The target here is a NIPSNAP domain-containing protein from a Chloroflexota bacterium, possibly one domain of a longer chain, and the binder is a nanobody. The site poses a mixed chemical problem. Its middle is greasy, lined with phenylalanine, leucine and methionine from helices and strands, but acidic side chains stand on one side and basic ones on another, and exposed backbone offers hydrogen bonds. A binder has to bury the greasy part without leaving charges and polar groups stranded. Everything below about structure or binding strength is inferred by computation; none of it is observed at the bench.

Target sequence: MAIVHRRTFFGKPGEGDKIIALLKQGEKLFIKFGMKYKARILSDYNSGRTDRIIWEWEVSSLGQLDADMEKAMKDPKAGAEFGAWFGKLTPLITHAEVDNLAVK
Starting nanobody, the first reference: QVQLQESGGGLVQAGGSLRLSCAASAADIRVYGMGWYRQAPGKERAAAAAAGWDGTTKAADSVKGRFTISRDNAKNTVYLQMNSLKPEDTAVYYCAAKLWFSDEYRYWGQGTQVTVSS

A model of the two together, with the target as the first chain:
Amino acid sequence: MAIVHRRTFFGKPGEGDKIIALLKQGEKLFIKFGMKYKARILSDYNSGRTDRIIWEWEVSSLGQLDADMEKAMKDPKAGAEFGAWFGKLTPLITHAEVDNLAVK
Amino acid sequence: QVQLQESGGGLVQAGGSLRLSCAASAADIRVYGMGWYRQAPGKERAAAAAAGWDGTTKAADSVKGRFTISRDNAKNTVYLQMNSLKPEDTAVYYCAAKLWFSDEYRYWGQGTQVTVSS
Repeated sequence: MAIVHRRTFFGKPGEGDKIIALLKQGEKLFIKFGMKYKARILSDYNSGRTDRIIWEWEVSSLGQLDADMEKAMKDPKAGAEFGAWFGKLTPLITHAEVDNLAVK
Repeated sequence: QVQLQESGGGLVQAGGSLRLSCAASAADIRVYGMGWYRQAPGKERAAAAAAGWDGTTKAADSVKGRFTISRDNAKNTVYLQMNSLKPEDTAVYYCAAKLWFSDEYRYWGQGTQVTVSS
């Protein structure tokens, strides 16, 4: 069974494009440390949800997602690079939300 | 894996204040959601407050307005400011961490005792 792990980033006014750019960088960063998933980045298209950016990963299980991240974090370089990336992202958003959705 | 060490517990009179600290080591807390849990005598461990990796915070209804969680990523430390303490706040307080996309707190400190006397 496939699961879509969806994160919605609620950007501060005007920050949507910066968030998109950071997510593209983040996707490469996570792949570098072995977290390669079928993924997409979605933005609002004329529905009034300005600066709301969605990042989705398709995973086989949430347990595998957790295991992959724990494995990646054994490398000190991964922790440092993820930490720096989160440090750039956090000031651009008010909050984030997670949905885990089953593919039927 | 992240290691957590609580400090700042002790005995305090009702109405008083106390600030708990949780020093993290072996990992950068920016990749973690952080939380404070407490376990009162004869009770199950329960959430008191949480600080998301995204900077958002929450507090349990029983402590809302009195307890404030904060995080200082530069010092790799999380705090719990406890004001207007009541005897029912007496508990062992635990610092906990979870990876940013995880639903499960997997990393725990040893706990620090807070005792509120009337």

Residues are numbered sequentially along each chain, not by an antibody scheme. In the starting model, three binder loops share the work. In CDR1, R30 hydrogen-bonds through its side chain to the backbone of target G83, and V31 touches M73, F82 and F86. In CDR2, W53 covers F9, F86, L89, I93 and A96, while D54 sits against H95 and hydrogen-bonds to the backbone of A96. In CDR3, L99, W100 and F101 cover the region around M69, R106 forms a salt bridge with D66, and Y107 hydrogen-bonds to E70.

The R30K, D54E mutant should, by prediction, bind the target less avidly than the reference. K30 still touches target G83 but loses the hydrogen bond to its backbone. E54, one carbon longer than aspartate, gives up both H95 and the hydrogen bond to A96, keeping only marginal contact nearby. A new hydrogen bond from binder Q1 to the backbone of E70 does not appear to compensate. The two mutations come together, so the loss cannot be divided between them. The reference stays as it is.

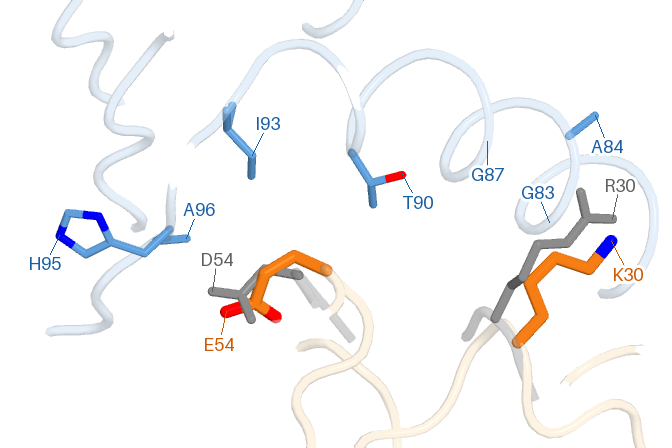
R30K and D54E in close-up, with the old side chains gray, the new ones orange, and target residues including G83, H95 and A96 blue. Only one of the repeated predictions is pictured each time, with dashes for its possible hydrogen bonds; a bond that most other predictions lack is treated as absent in the text.

The binder is changed by W100F, in CDR3. What follows for predicted binding is enhancement. W100 lies across R7, F30, W57, M69 and F86 of the target. F100 keeps F30, M69 and F86, drops R7 and W57, and adds M73 and F82. The neighbouring F101 takes over the backbone hydrogen bond to R7. A plausible reading is that the smaller aromatic ring suits this greasy pocket better than the bulkier indole. This mutant becomes the reference.

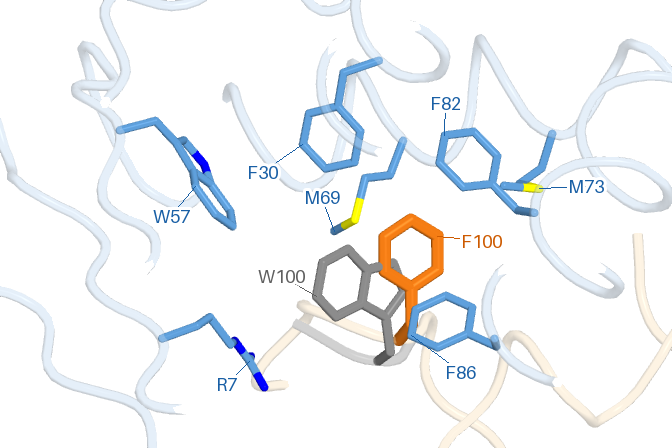
W100F in close-up, with target residues including R7, F30, M73 and F82.

R30S together with W53F leaves the nanobody a much weaker binder, as modelled. S30 has lost the hydrogen bond to target G83 and makes only slight contact with F86. F53 in CDR2 touches F86 alone, where W53 in the reference also reaches F9, L89, T90, I93 and A96. Both changes shrink a side chain, and the likely cost is lost contact area, but this double mutant cannot say which position matters more. The reference is kept.

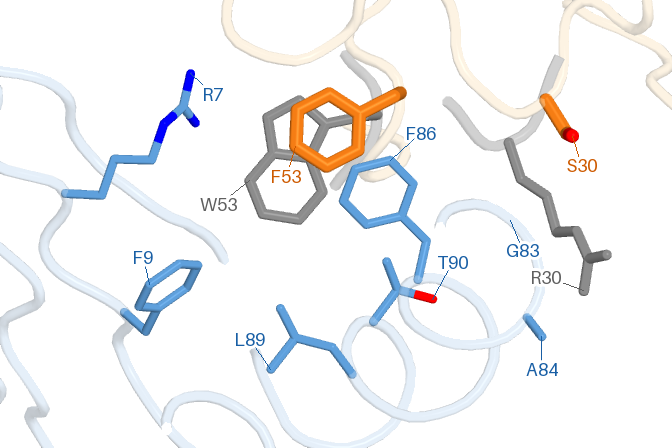
R30S and W53F in close-up, with target residues including F9, G83, F86 and L89.

Variant R30M on the binder; predicted affinity is sharply decreased relative to the reference. M30 still lies against target G83 and gains F86, so greasy contact at this spot is not what is missing. The hydrogen bond to the backbone of G83 is gone, and so is the positive charge. Elsewhere, R106 loses its salt bridge with E70. The inference is that a greasy side chain cannot stand in for a charged, polar one here. The mutation is not carried forward.

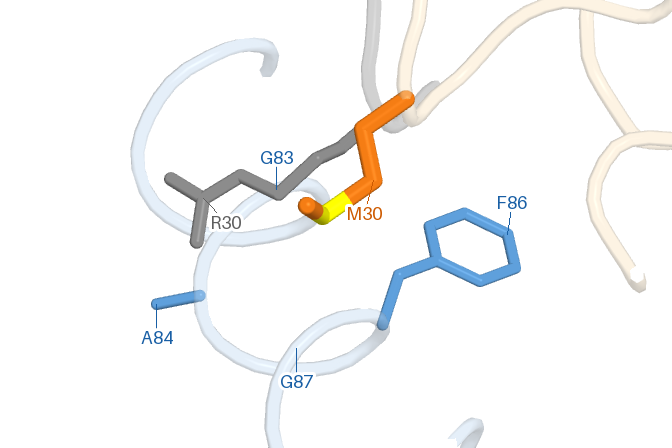
R30M in close-up, with target residues G83, A84, F86 and G87.

Following F100E, the modelled binder–target complex shows severely impaired binding. F100 sits among F30, M69, M73, F82 and F86. E100 keeps only F86 from that set, though it gains a salt bridge with target R7. F101 loses its backbone hydrogen bond to the same arginine. A new charge pair is real chemistry in its favour, but it probably does not repay taking an aromatic ring out of a greasy pocket. F100 remains in the reference.

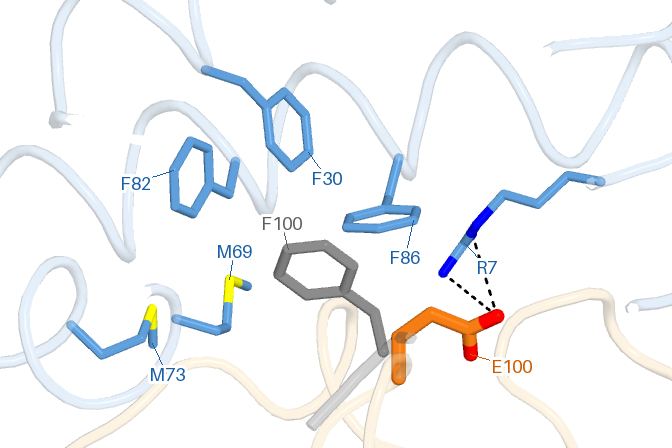
F100E in close-up, with target residues including R7, F30, M69 and F82.

With D28S and L99N, the binder is expected to bind about as tightly as the reference. Position 28 in CDR1 has no steady target contact before or after. At 99 in CDR3, leucine touches M69 and E70; N99 keeps M69 and hydrogen-bonds to D66 and E70. Meanwhile F100 leaves F30, M69 and M73 and moves onto R7, where its backbone makes a hydrogen bond. Polar gains and greasy losses may roughly cancel. Neither mutation is carried forward.

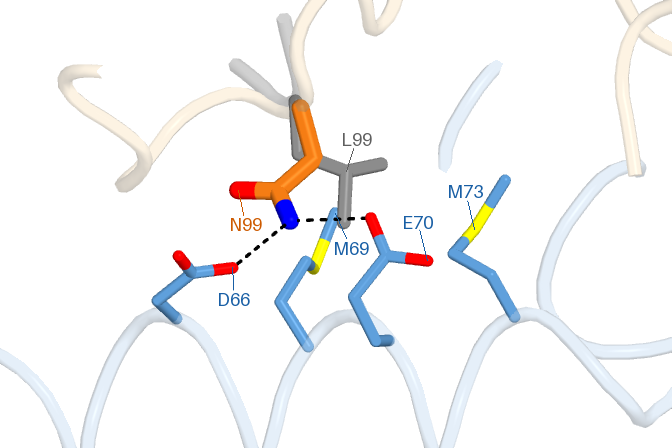
L99N, from the D28S, L99N mutant, in close-up with target residues D66, M69, E70 and M73.

The W53F mutant should bind the target far less avidly than the reference, according to the model. This is the CDR2 half of the earlier R30S, W53F pair, now on its own, so the loss can be assigned to it. Again F53 touches only F86, abandoning F9, L89, T90, I93 and A96. F101 also loses its backbone hydrogen bond to R7. The smaller ring most likely covers too little of this broad greasy surface. W53 stays in the reference.

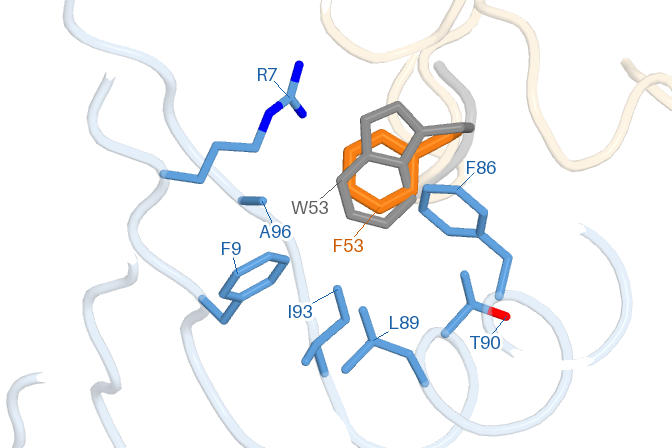
W53F in close-up, with target residues including F9, F86, L89 and I93.

The binder is changed by W53F and F101I. What follows for predicted binding is impairment, plain but not as large as for W53F alone. F53 is once more confined to F86. I101 in CDR3 touches W57, L65 and M69, and gives up R7, F30, W55 and F86. F100 shifts to supply the backbone hydrogen bond to R7 that F101 made before. That replacement may soften the damage, but F101I is not tested by itself, so its own effect stays open. The reference does not change.

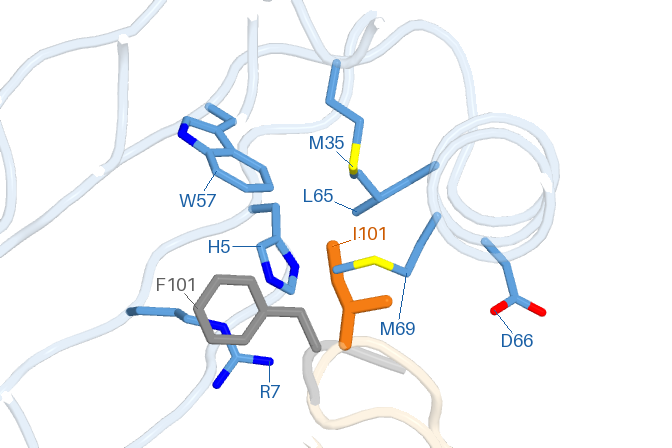
F101I, from the W53F, F101I mutant, in close-up with target residues including R7, W57, L65 and M69.

L99F leaves the nanobody a stronger binder, by prediction. The residue's own partners are the same before and after: M69 and E70 of the target. Around it, F100 moves onto R7 and off M73 and F82, while F101 gains H5 and L65. The contact list therefore does not explain the gain cleanly. A larger, aromatic side chain beside M69 is a reasonable guess at the cause, no more. F99 joins F100 in the new reference.

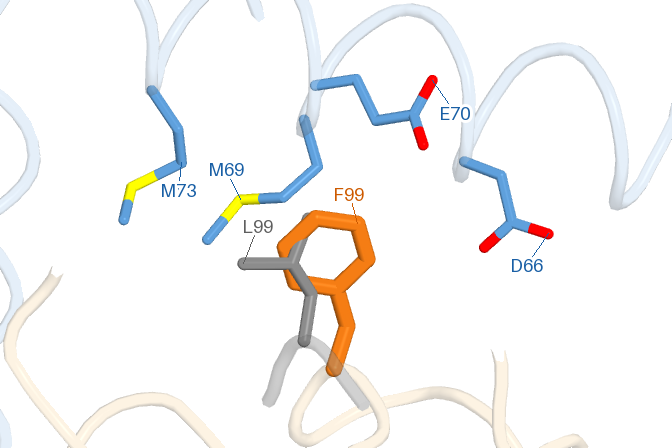
L99F in close-up, with target residues D66, M69, E70 and M73.

Variant D54V, T56N on the binder; predicted affinity is greatly decreased relative to the reference. Both residues are in CDR2 and both touch H95 of the target. V54 turns to I93 and cannot make the side-chain hydrogen bond to the backbone of A96; N56 has no steady contact at all. Replacing an acid with a greasy group next to a histidine and open backbone looks unfavourable, though the share owed to T56N is unknown. The reference keeps D54 and T56.

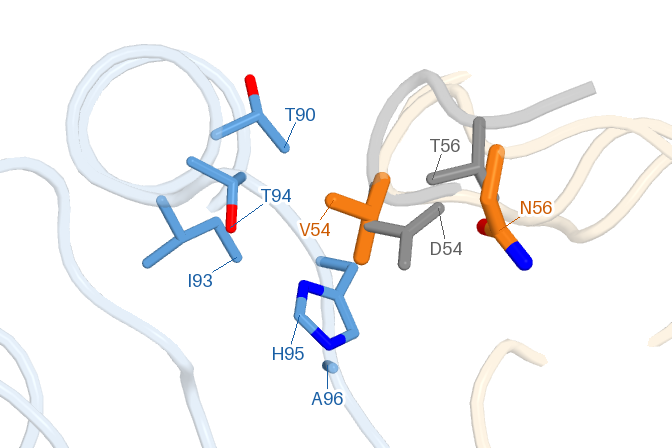
D54V and T56N in close-up, with target residues T90, I93, T94, H95 and A96.

Following R30V and F100Y, the modelled binder–target complex shows severely impaired binding. V30 touches F82, G83 and F86 but has no hydrogen bond to G83. Y100 hydrogen-bonds to H5 and lies near R7, M69 and V98, leaving F30 and F86. The added hydroxyl seems to favour a more polar setting over the greasy pocket, at a likely cost. Since both positions change, the loss belongs to the pair. The reference is retained.

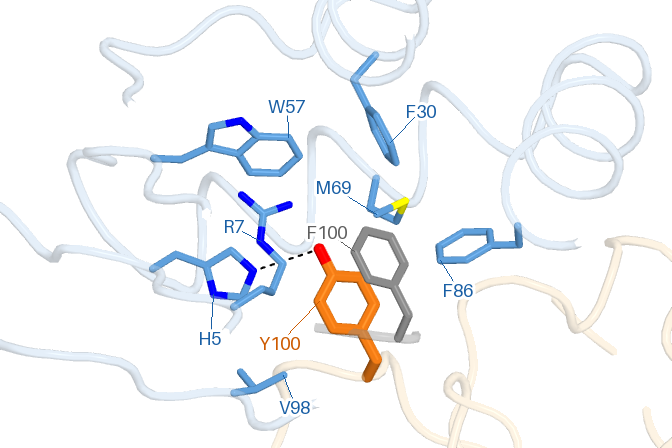
F100Y, from the R30V, F100Y mutant, in close-up with target residues including H5, F30, M69 and F86.

With R30Q, the binder is expected to bind much less tightly. This mutation is informative because Q30 keeps the side-chain hydrogen bond to the backbone of target G83. What it loses is the broader contact with G83, along with arginine's positive charge and some of its length. The hydrogen bond alone is evidently not enough in the model. Charge and reach probably matter too, although no acidic target partner for R30 is seen. Arginine remains in the reference.

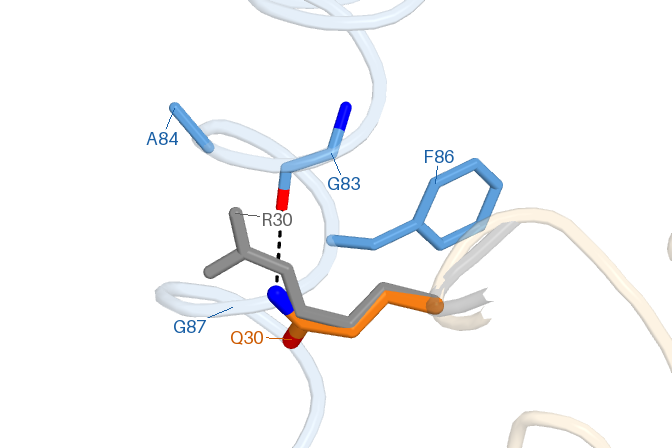
R30Q in close-up, with target residues G83, A84, F86 and G87.

The Y107W mutant should bind the target about as well as the reference does, on the computed evidence. Y107, near the end of CDR3, hydrogen-bonds to E70 of the target. W107 loses that bond and has only slight contact with E70. R106 now forms a salt bridge with the same glutamate, which may make up the difference. The position looks tolerant, at least to this swap. The reference keeps Y107.

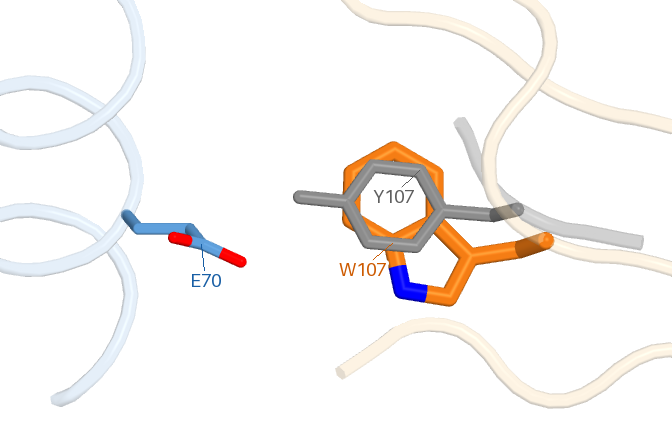
Y107W in close-up, with target residue E70.

The binder is changed by F101E. What follows for predicted binding is severe impairment. In the reference, F101 touches H5, L65, D66 and M69. The model does not place E101 reliably, so there are no trustworthy new contacts to read and no firm reason to offer. A negative charge introduced near D66 could be unwelcome, but that remains a guess. F101 stays.

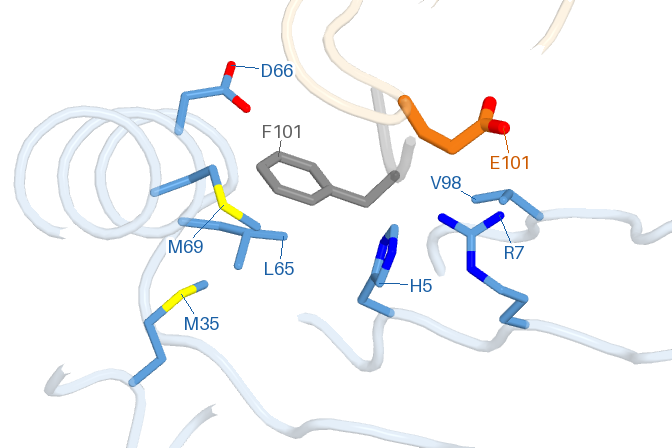
F101E in close-up, with target residues including H5, R7, D66 and M69.

W53M with D54N leaves the nanobody a much weaker binder, as predicted. M53 touches only F86, just as F53 does, so the wide coverage of F9, L89, I93 and A96 is lost again. N54 hydrogen-bonds to the backbone of T94 instead of A96 and leaves H95 for T90 and I93. The loss of the large indole is a likely contributor, given W53F alone, but the effect of D54N cannot be separated. The reference is unchanged.

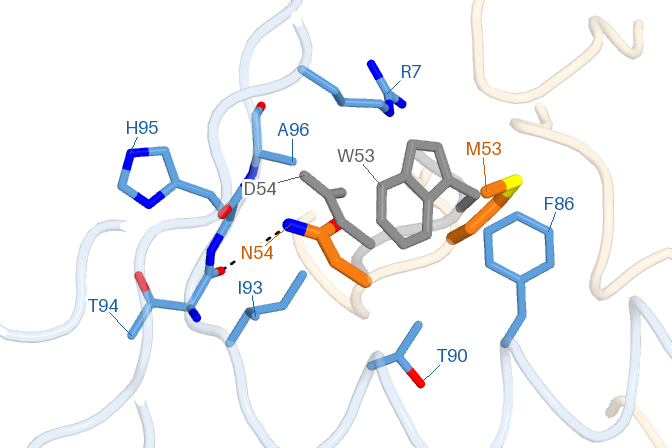
W53M and D54N in close-up, with target residues including F86, T94, H95 and A96.

Variant F99A on the binder; predicted affinity is strongly decreased relative to the reference. A99 still touches M69 but loses E70, and R106 and F101 both leave D66. F101 picks up R7 and F30 without rescuing the result. This single mutation removes almost the whole side chain, so the simplest inference is that bulk at 99 is needed to fill the space beside M69. F99 stays in the reference.

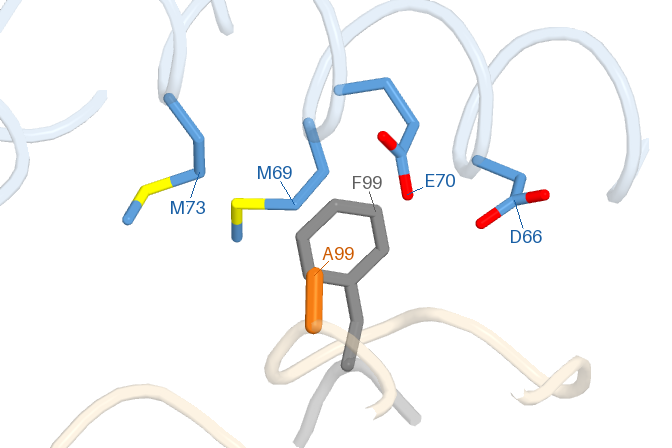
F99A in close-up, with target residues D66, M69, E70 and M73.

Following F101R, the modelled binder–target complex shows severely impaired binding. R101 keeps H5 and L65, leaves D66 and M69, and settles near W55 and W57. Its positive charge finds no acidic partner among the modelled contacts, which is a probable part of the cost. F101 is retained once more.

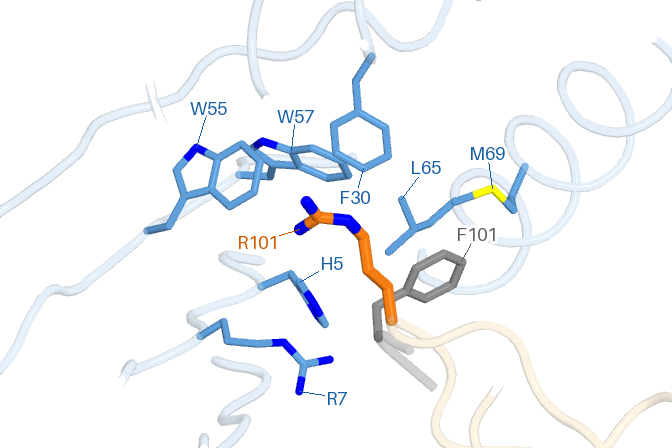
F101R in close-up, with target residues including H5, R7, W55 and W57.

With V31P and F101D, the binder is expected to bind more tightly than the reference. P31 in CDR1 keeps F82 and F86 and adds G83. D101 leaves L65, D66 and M69, and instead forms a salt bridge with R7, hydrogen-bonds to H5 and touches V98. F99 extends to F30 and F82, and S102 hydrogen-bonds to D66. An acid meeting a basic patch is a sensible explanation, but V31P arrives in the same mutant and may share the credit. Both mutations enter the reference.

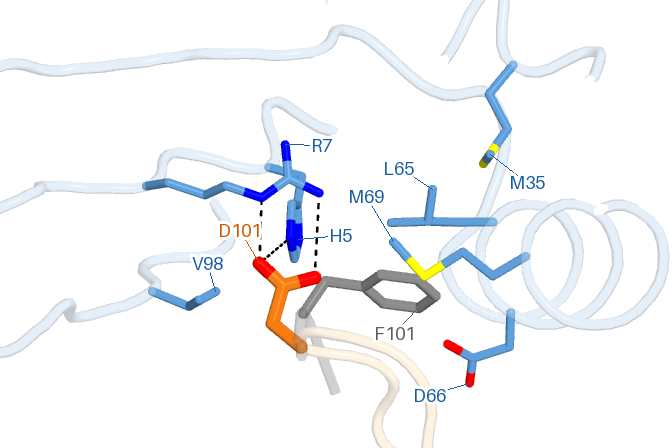
F101D, from the V31P, F101D mutant, in close-up with target residues including H5, R7, D66 and V98.

That last mutant is the overall best. It differs from the starting nanobody by V31P, L99F, W100F and F101D, and its predicted binding is far stronger than the start's. The modelled interface is confident, but whether it binds in reality is unknown.

Final sequence: QVQLQESGGGLVQAGGSLRLSCAASAADIRPYGMGWYRQAPGKERAAAAAAGWDGTTKAADSVKGRFTISRDNAKNTVYLQMNSLKPEDTAVYYCAAKFFDSDEYRYWGQGTQVTVSS

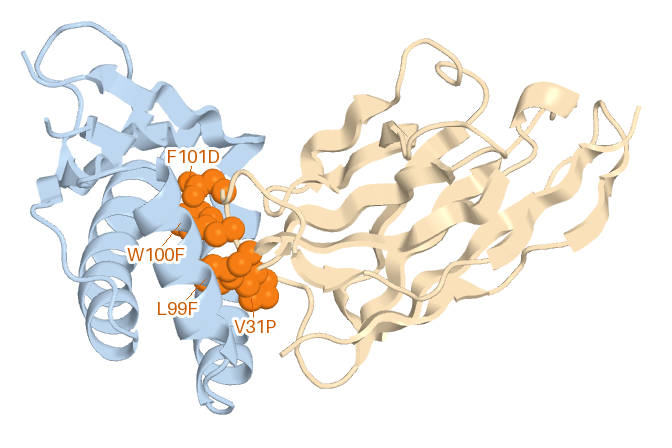
The whole final complex, with the target pale blue, the binder pale orange, and the side chains that differ from the start as orange spheres.

What the predictions favor at this target is a greasy core with well-placed polar contacts around it. Position 53 wants tryptophan: phenylalanine alone costs a great deal, and no mutant lacking the indole recovers. Position 100 wants phenylalanine, which is preferred to tryptophan and clearly to glutamate; tyrosine also fails, though only alongside R30V. Position 99 favors a large aromatic side chain. Asparagine holds level with leucine when paired with D28S, but alanine in place of phenylalanine is very costly.

Position 30 wants arginine. Methionine and glutamine each fail alone, and the latter shows that keeping the hydrogen bond to G83 is not sufficient. Position 54 appears to want aspartate, facing H95 and the backbone of A96, although every change there comes with another mutation. Position 101 is the subtle one. Aspartate can pair with R7 and H5, but its benefit is tied to V31P, and glutamate and arginine both fail in the earlier background, so negative charge alone is no guarantee. Position 107 tolerates tryptophan.

The things to avoid are trading aromatic cover for a lone salt bridge, shrinking W53 or F99, and placing charge without a partner. One loose end remains: binder D103 and E104 sit close to target D66, like charge near like, and no mutant here tests them.